# Designing a minibinder against the strand edge of a universal stress protein

An exposed β-strand edge poses a mixed chemical problem: its backbone offers hydrogen bonds in a fixed geometry, while the surface around it can range from oily to charged. The site on this target, a universal stress protein, placed such an edge among leucines, prolines, arginines and aspartates. All structures here were modeled, and every effect on binding was predicted from them rather than measured.

Target sequence: MRVMVGVARRGAPELLKDLDRLLPLRDMELLLVHVIDNGARGEIGLARGRLLPRPIPPHRLRTIGDAERHGAALALDEAAGAAASLGARSETVVAEGEPGRVISTMAEARGCDLVALTVREDRGAERAGPHSLGHTARFVSDHSPCPVLLVRGRRPG

Starting minibinder, 67 residues: QVKIGGYSFRIVIFLNGDLTVELVVSKNASESSLRIAEEIAKEIIYNLRKAGEVKIDVDYEPEEKSQ

In the starting model, the binder's second strand ran along the target's edge, with binder T20, E22 and V24 making backbone hydrogen bonds to target R152, L150 and V148. The binder's first helix lay across target L22, L23, L114 and P147. Each variant was made from the best design so far, called the baseline, and compared with it. All mutations were in the binder.

## 1. V2N and D18G

With V2N and D18G applied, binding was predicted to strengthen. Binder D18, on the second strand, had formed a salt bridge with target R21, whereas glycine only grazed target R152. Loop position 2 had no stable contact before or after. These contacts did not explain the gain. Both mutations entered the baseline.

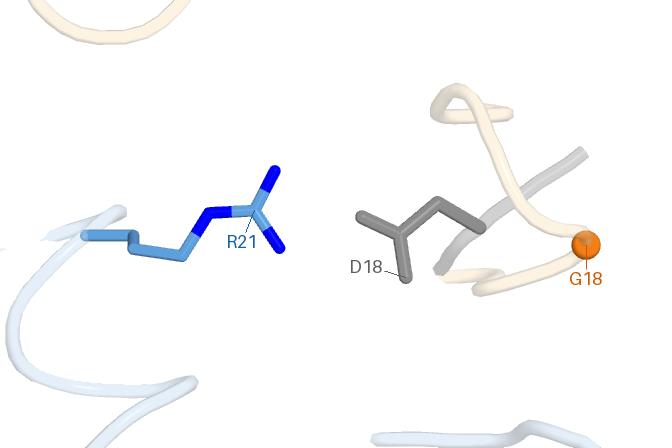
D18G near target R21, with the old side chain in gray, the new residue in orange and the target in blue. These views use one predicted model apiece and draw its polar contacts as dashes; the discussion ignores those that don't recur across predictions.

## 2. L15M and V21H

For L15M with V21H, predicted affinity worsened, and the baseline stood. Binder V21 had rested against target L22 and L149. Histidine kept L22, traded L149 for target V151 and R152, and hydrogen-bonded to the R152 backbone. Meanwhile binder T20 lost its own backbone bond to R152, and binder L19 left target D18. Position 15, on the first strand, remained marginal. The bulky polar ring may have disturbed the strand pairing, though it was not tested alone.

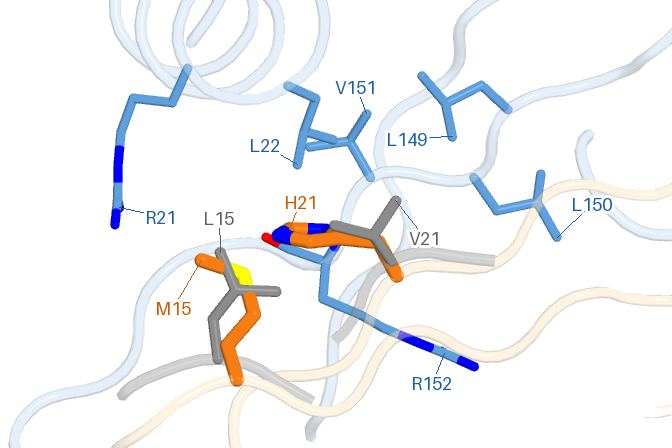
V21H and L15M with target R21, L22 and L149 through R152.

## 3. E53Q

The E53Q variant was predicted to perform on par with the baseline and was not kept. In this binder loop, a salt bridge to target R21 became a neutral hydrogen bond. The charge apparently added little, as is common where water competes for an ion pair.

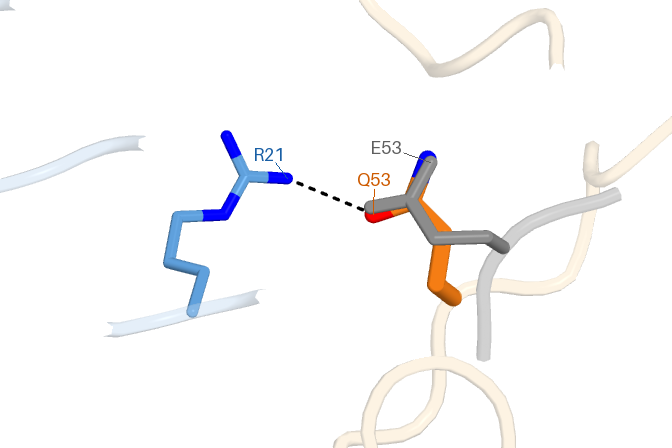
E53Q beside target R21.

## 4. S26L and I44F

Once S26L and I44F were introduced, expected binding fell sharply, and both were dropped. Binder S26, in a loop, had hydrogen-bonded to the backbone of target D142, and helix residue I44 had nestled among target L22, L23 and L149. The variant could not be placed reliably on the target. A lost polar bond or crowding among the leucines could each have been responsible.

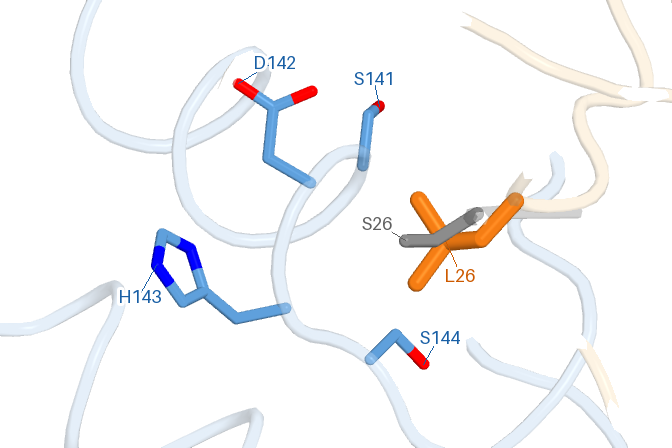
S26L with target S141, D142, H143 and S144.

## 5. T20D and I36Y

Applying T20D and I36Y weakened modeled binding, so the baseline stayed. Aspartate preserved both the backbone bond and the packing that binder T20 had made with target R152. On the helix, I36 had touched target P147, while tyrosine met target D113 instead. Exchanging a nonpolar partner for a charged one was a plausible cost, but the mutations were not separated.

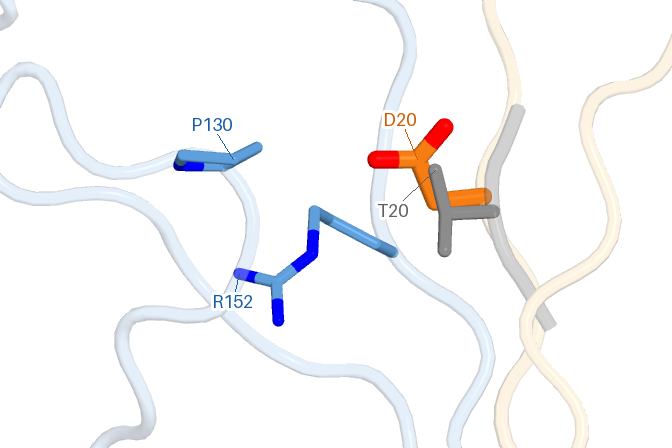
T20D with target P130 and R152.

## 6. V25L

With V25L, predicted affinity improved. At the end of the binder's second strand, valine had contacted target P147, and leucine reached both P147 and C146. The longer side chain probably covered more of this nonpolar patch without adding a polar group to bury. V25L was carried forward.

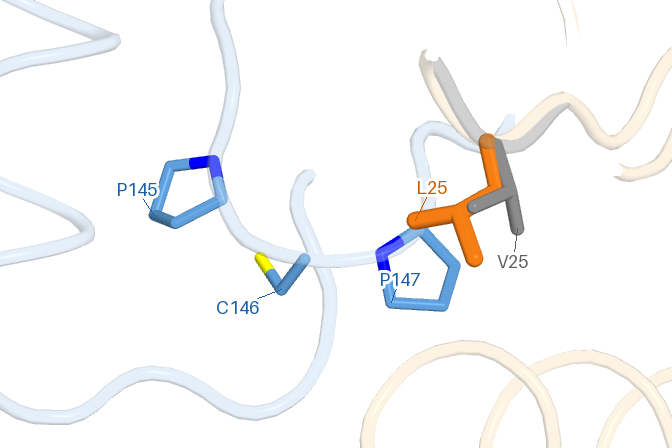
V25L with target P145, C146 and P147.

## 7. L19Q, S33F and K55I

The variant carrying L19Q, S33F and K55I was predicted to outperform the baseline and replaced it. Binder S33, on the helix, had hydrogen-bonded to the backbone of target P145; phenylalanine instead spread over target D113, P145, C146 and P147. Strand position 19 moved from target D18 to G153, and loop position 55 had no lasting contact in either form.

Binder V21 lost target L149, and binder I36 lost target P147. Aromatic rings sit well against prolines, which made F33 an attractive explanation, although the gain belonged to the three mutations together.

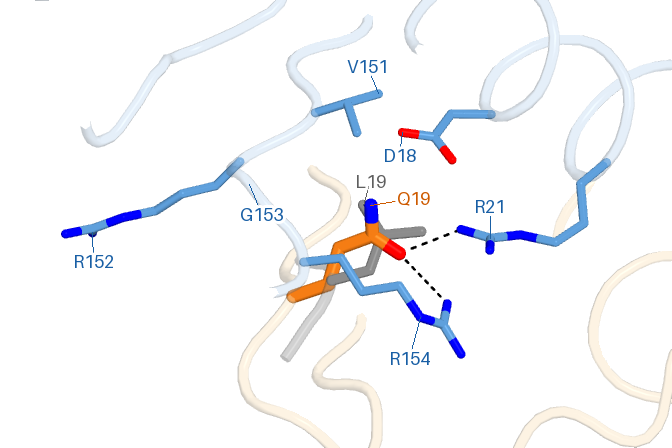
L19Q with target D18, R21 and V151 through R154.

## 8. I40H, N47Q and E53D

After I40H, N47Q and E53D, binding was expected to fall far below the baseline, and none was retained. On the binder helix, I40 had lain against target M1, L23 and L114, and N47 had bonded to the backbone of target L22. Binder E53 had paired with target R21. No dependable bound arrangement emerged, so the cause stayed uncertain, with polar histidine in an oily patch as one candidate.

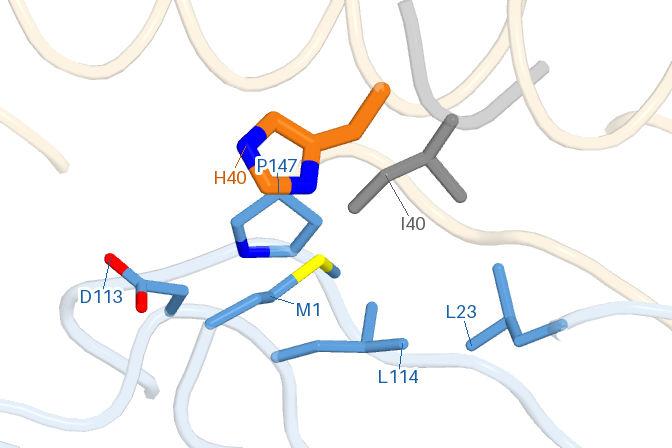
I40H with target M1, L23, D113, L114 and P147.

## 9. F33W and E53L

When F33W and E53L were applied, predicted binding remained about the same, and the baseline was kept. Tryptophan covered the same target residues as phenylalanine and added a hydrogen bond to the target P145 backbone. Leucine gave up the salt bridge and only brushed target R21, while binder I40 lost target L114. These changes may have been minor or may have offset each other.

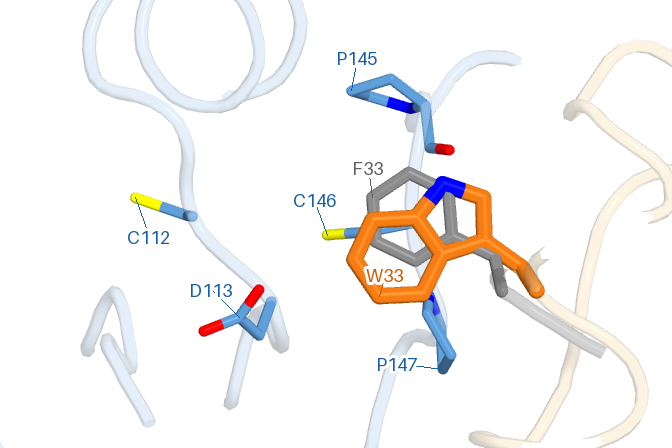
F33W with target C112, D113 and P145 through P147.

## 10. V21I and S26R

For V21I with S26R, computed affinity rose, and both joined the baseline. Isoleucine kept target L22 and added V151. Binder S26 by now only skimmed the target, whereas arginine lay along target D142, H143 and P145 and hydrogen-bonded to the S144 backbone. Binder E22 also gained a salt bridge with target R152, while binder F33 lost target D113. Both larger side chains plausibly filled unused space, but their shares of the gain were unresolved.

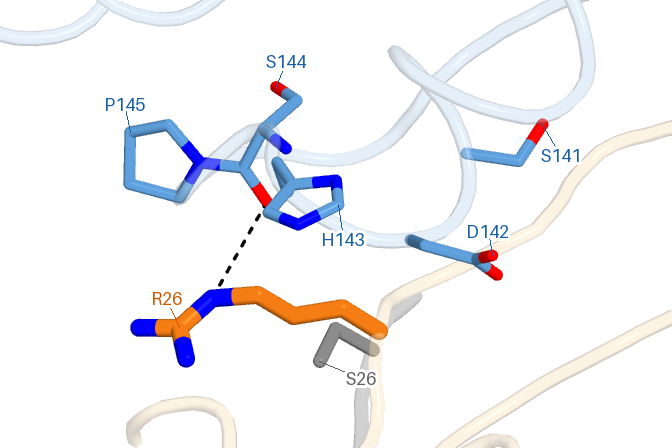
S26R with target S141 through P145.

## 11. G18D, A37W and N47I

The G18D, A37W and N47I variant was predicted to perform far worse than the baseline and was discarded. Binder G18 had been peripheral, A37 had sat against target P147, and N47 had bonded to the target L22 backbone. Modeling gave no trustworthy complex. Tryptophan may have been too large for the alanine's space, and isoleucine could not supply asparagine's side-chain hydrogen bond.

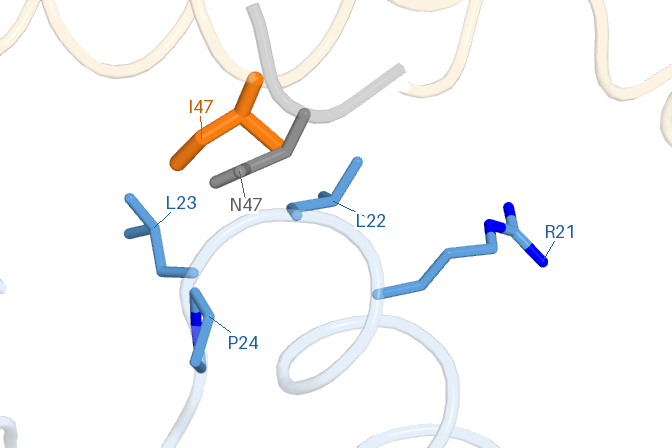
N47I with target R21 through P24, the variant laid onto the earlier design's pose.

## 12. A37G and I40E

With A37G and I40E in place, expected binding decreased steeply, leaving the baseline unchanged. Binder position 37 lost its hold on target P147, and position 40 no longer engaged target M1, L23 or L114. Glycine tends to loosen helices, and glutamate is costly to bury among hydrocarbons, so either could have undermined this face of the helix.

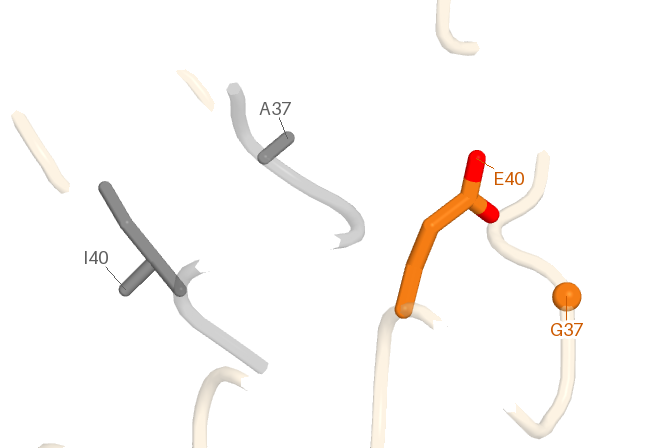
I40E and A37G, with the old binder laid onto the new pose and no target residue near enough to draw.

## 13. V24P, R26Q and F33Y

Applying V24P, R26Q and F33Y greatly weakened predicted binding, and none was kept. Proline still touched target S141 and V148 and added L150, but the backbone bond to V148 disappeared. Glutamine bonded to the backbones of target S141 and S144 while giving up H143 and P145. Tyrosine retained the ring's contacts and bonded to the target C146 backbone.

Binder L25 came away from target C146 and P147, and binder I40 exchanged target M1 for P147. The new hydrogen bonds apparently could not make up for the disrupted strand.

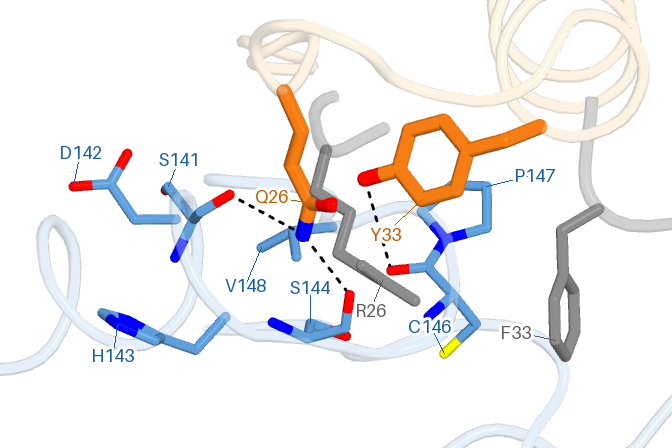
R26Q and F33Y with target S141 through S144 and C146 through V148.

## 14. V24P

For V24P alone, predicted affinity also worsened greatly, and the baseline held. Proline has no backbone NH to donate, and the bond to target V148 was again missing, despite contact with target S141, V148 and L150. Binder E22 lost its packing against target L150, and binder L25 lost target C146 and P147. New contacts from binder I21 to target L149 and from binder I40 to target P147 did not compensate. Proline was therefore sufficient for a large loss, leaving the effects of R26Q and F33Y unknown.

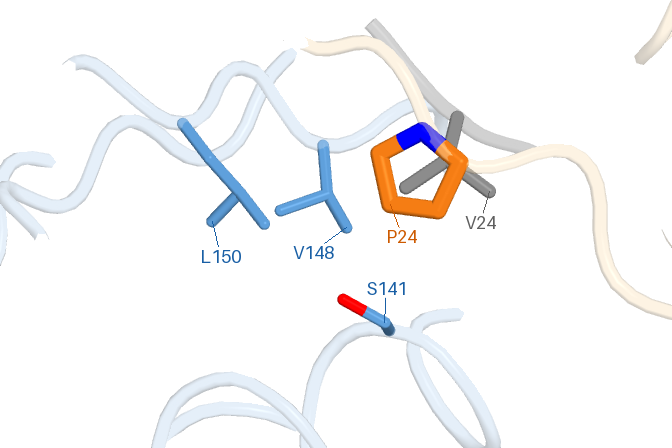
V24P with target S141, V148 and L150.

## 15. E43S and L48F

The E43S and L48F variant fared far worse than the baseline in the prediction and was set aside. On the helix, E43 had leaned on target L23, which serine scarcely reached, while phenylalanine touched target L22 as leucine had. Binder I44 lost target L149, and binder E22 lost its salt bridge to target R152. Shrinking one side chain while enlarging another may have shifted how the helix sat.

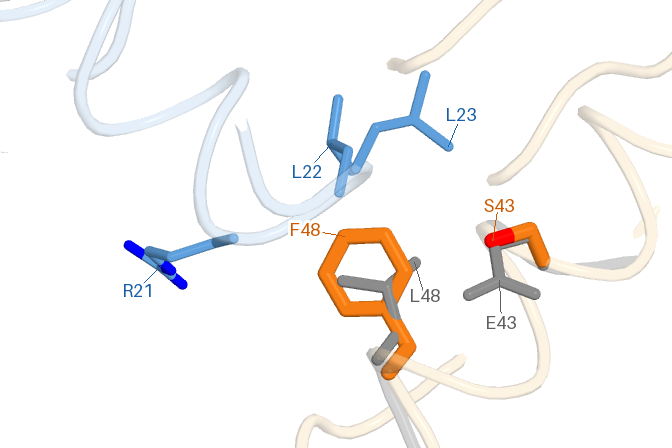
L48F and E43S with target R21, L22 and L23.

## 16. T20E

Once T20E was introduced, binding was expected to stay level with the baseline, and the mutation was not adopted. Glutamate kept the backbone bond to target R152 and added packing against it, but formed no salt bridge. This strand position seemed to contribute mainly through its backbone.

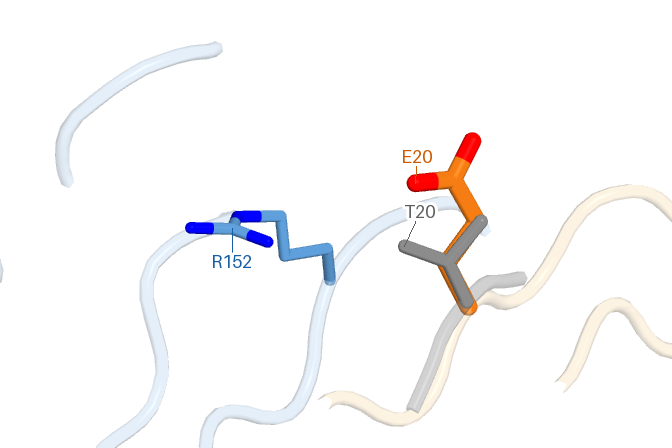
T20E beside target R152.

## 17. T20E and F33A

With T20E and F33A applied, modeled binding weakened, so the baseline remained. Binder E20 behaved as before. Alanine barely reached target P145 and P147, where phenylalanine had covered both and C146, and the hydrogen bond from binder R26 moved from the backbone of target S144 to that of H143. Since T20E alone had been neutral, removal of the ring was the likely cause.

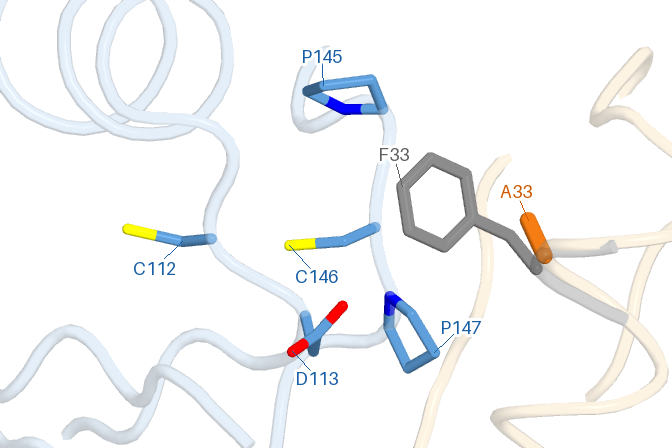
F33A with target C112, D113 and P145 through P147.

## 18. L23I and F33W

For L23I with F33W, predicted affinity was maintained, and neither was carried forward. Binder strand position 23 touched target L149 with either side chain. Tryptophan added target D113 and a bond to the P145 backbone, but binder I40 lost target L23 and L114. As in variant 9, the larger ring may have gained contact at the expense of packing further along the helix.

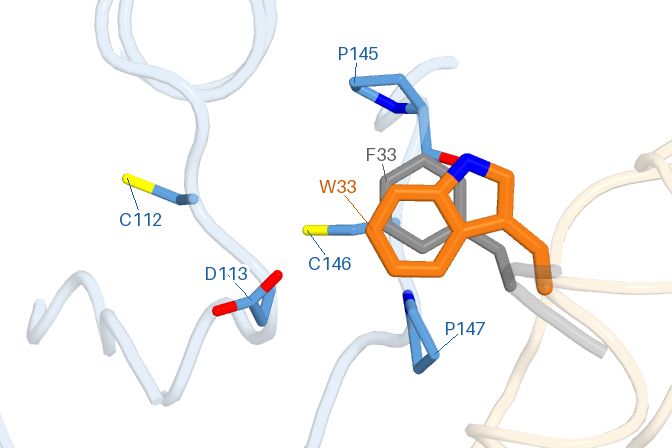
F33W beside target C112, D113, P145, C146 and P147.

## 19. V24L and R26D

The V24L and R26D variant was predicted to bind less well than the baseline and was not kept. Leucine preserved the backbone bond to target V148 but lost valine's packing against target S141 and V148. Aspartate made only glancing contact with target D142 and S144, giving up arginine's broad coverage and hydrogen bond. Binder E53 gained a salt bridge to target R155. Repulsion from target D142 and a poorer fit on the strand were both possible causes.

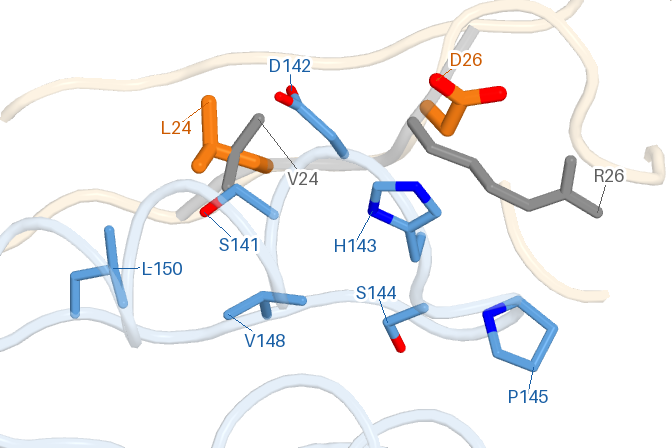
V24L and R26D with target S141 through P145, V148 and L150.

## The final design

The best design was variant 10, which carried V2N, D18G, L19Q, V21I, V25L, S26R, S33F and K55I. It was predicted to bind far better than the starting design, and its interface was modeled with confidence.

Final sequence: QNKIGGYSFRIVIFLNGGQTIELVLRKNASESFLRIAEEIAKEIIYNLRKAGEVIIDVDYEPEEKSQ

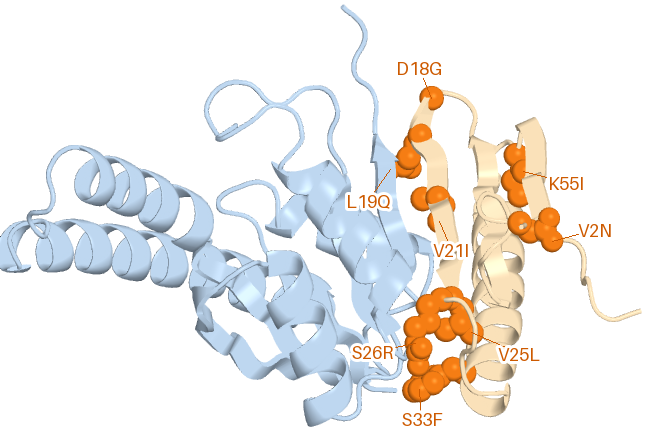
The final complex, with the target in pale blue, the binder in pale orange and side chains that differ from the start as orange spheres.

## What the target wanted from a binder

The predictions favored an unbroken strand pairing from binder positions 20, 22 and 24 to target R152, L150 and V148. Along that strand they favored aliphatic side chains: isoleucine at 21, leucine or isoleucine at 23, valine at 24 and leucine at 25, the only gain isolated by a single mutation.

Around target D142 through P147, they favored arginine at binder 26 and an aromatic ring at binder 33, where tryptophan showed no advantage over phenylalanine. The best models also kept the binder's helix face intact, with small A37, hydrophobic I40, I44 and L48, E43 against target L23, and N47 bonded to the target L22 backbone. These helix positions were only changed in combinations, so their individual needs remained inferences. Charge at binder 20 and 53 appeared to matter little.

The clearest thing to avoid was proline at binder 24. Predicted binding also fell in variants that put polar or charged groups at binder 21 or 40, aspartate or leucine at 26, alanine at 33, glycine at 37, or bulky aromatics at 36, 37, 44 or 48.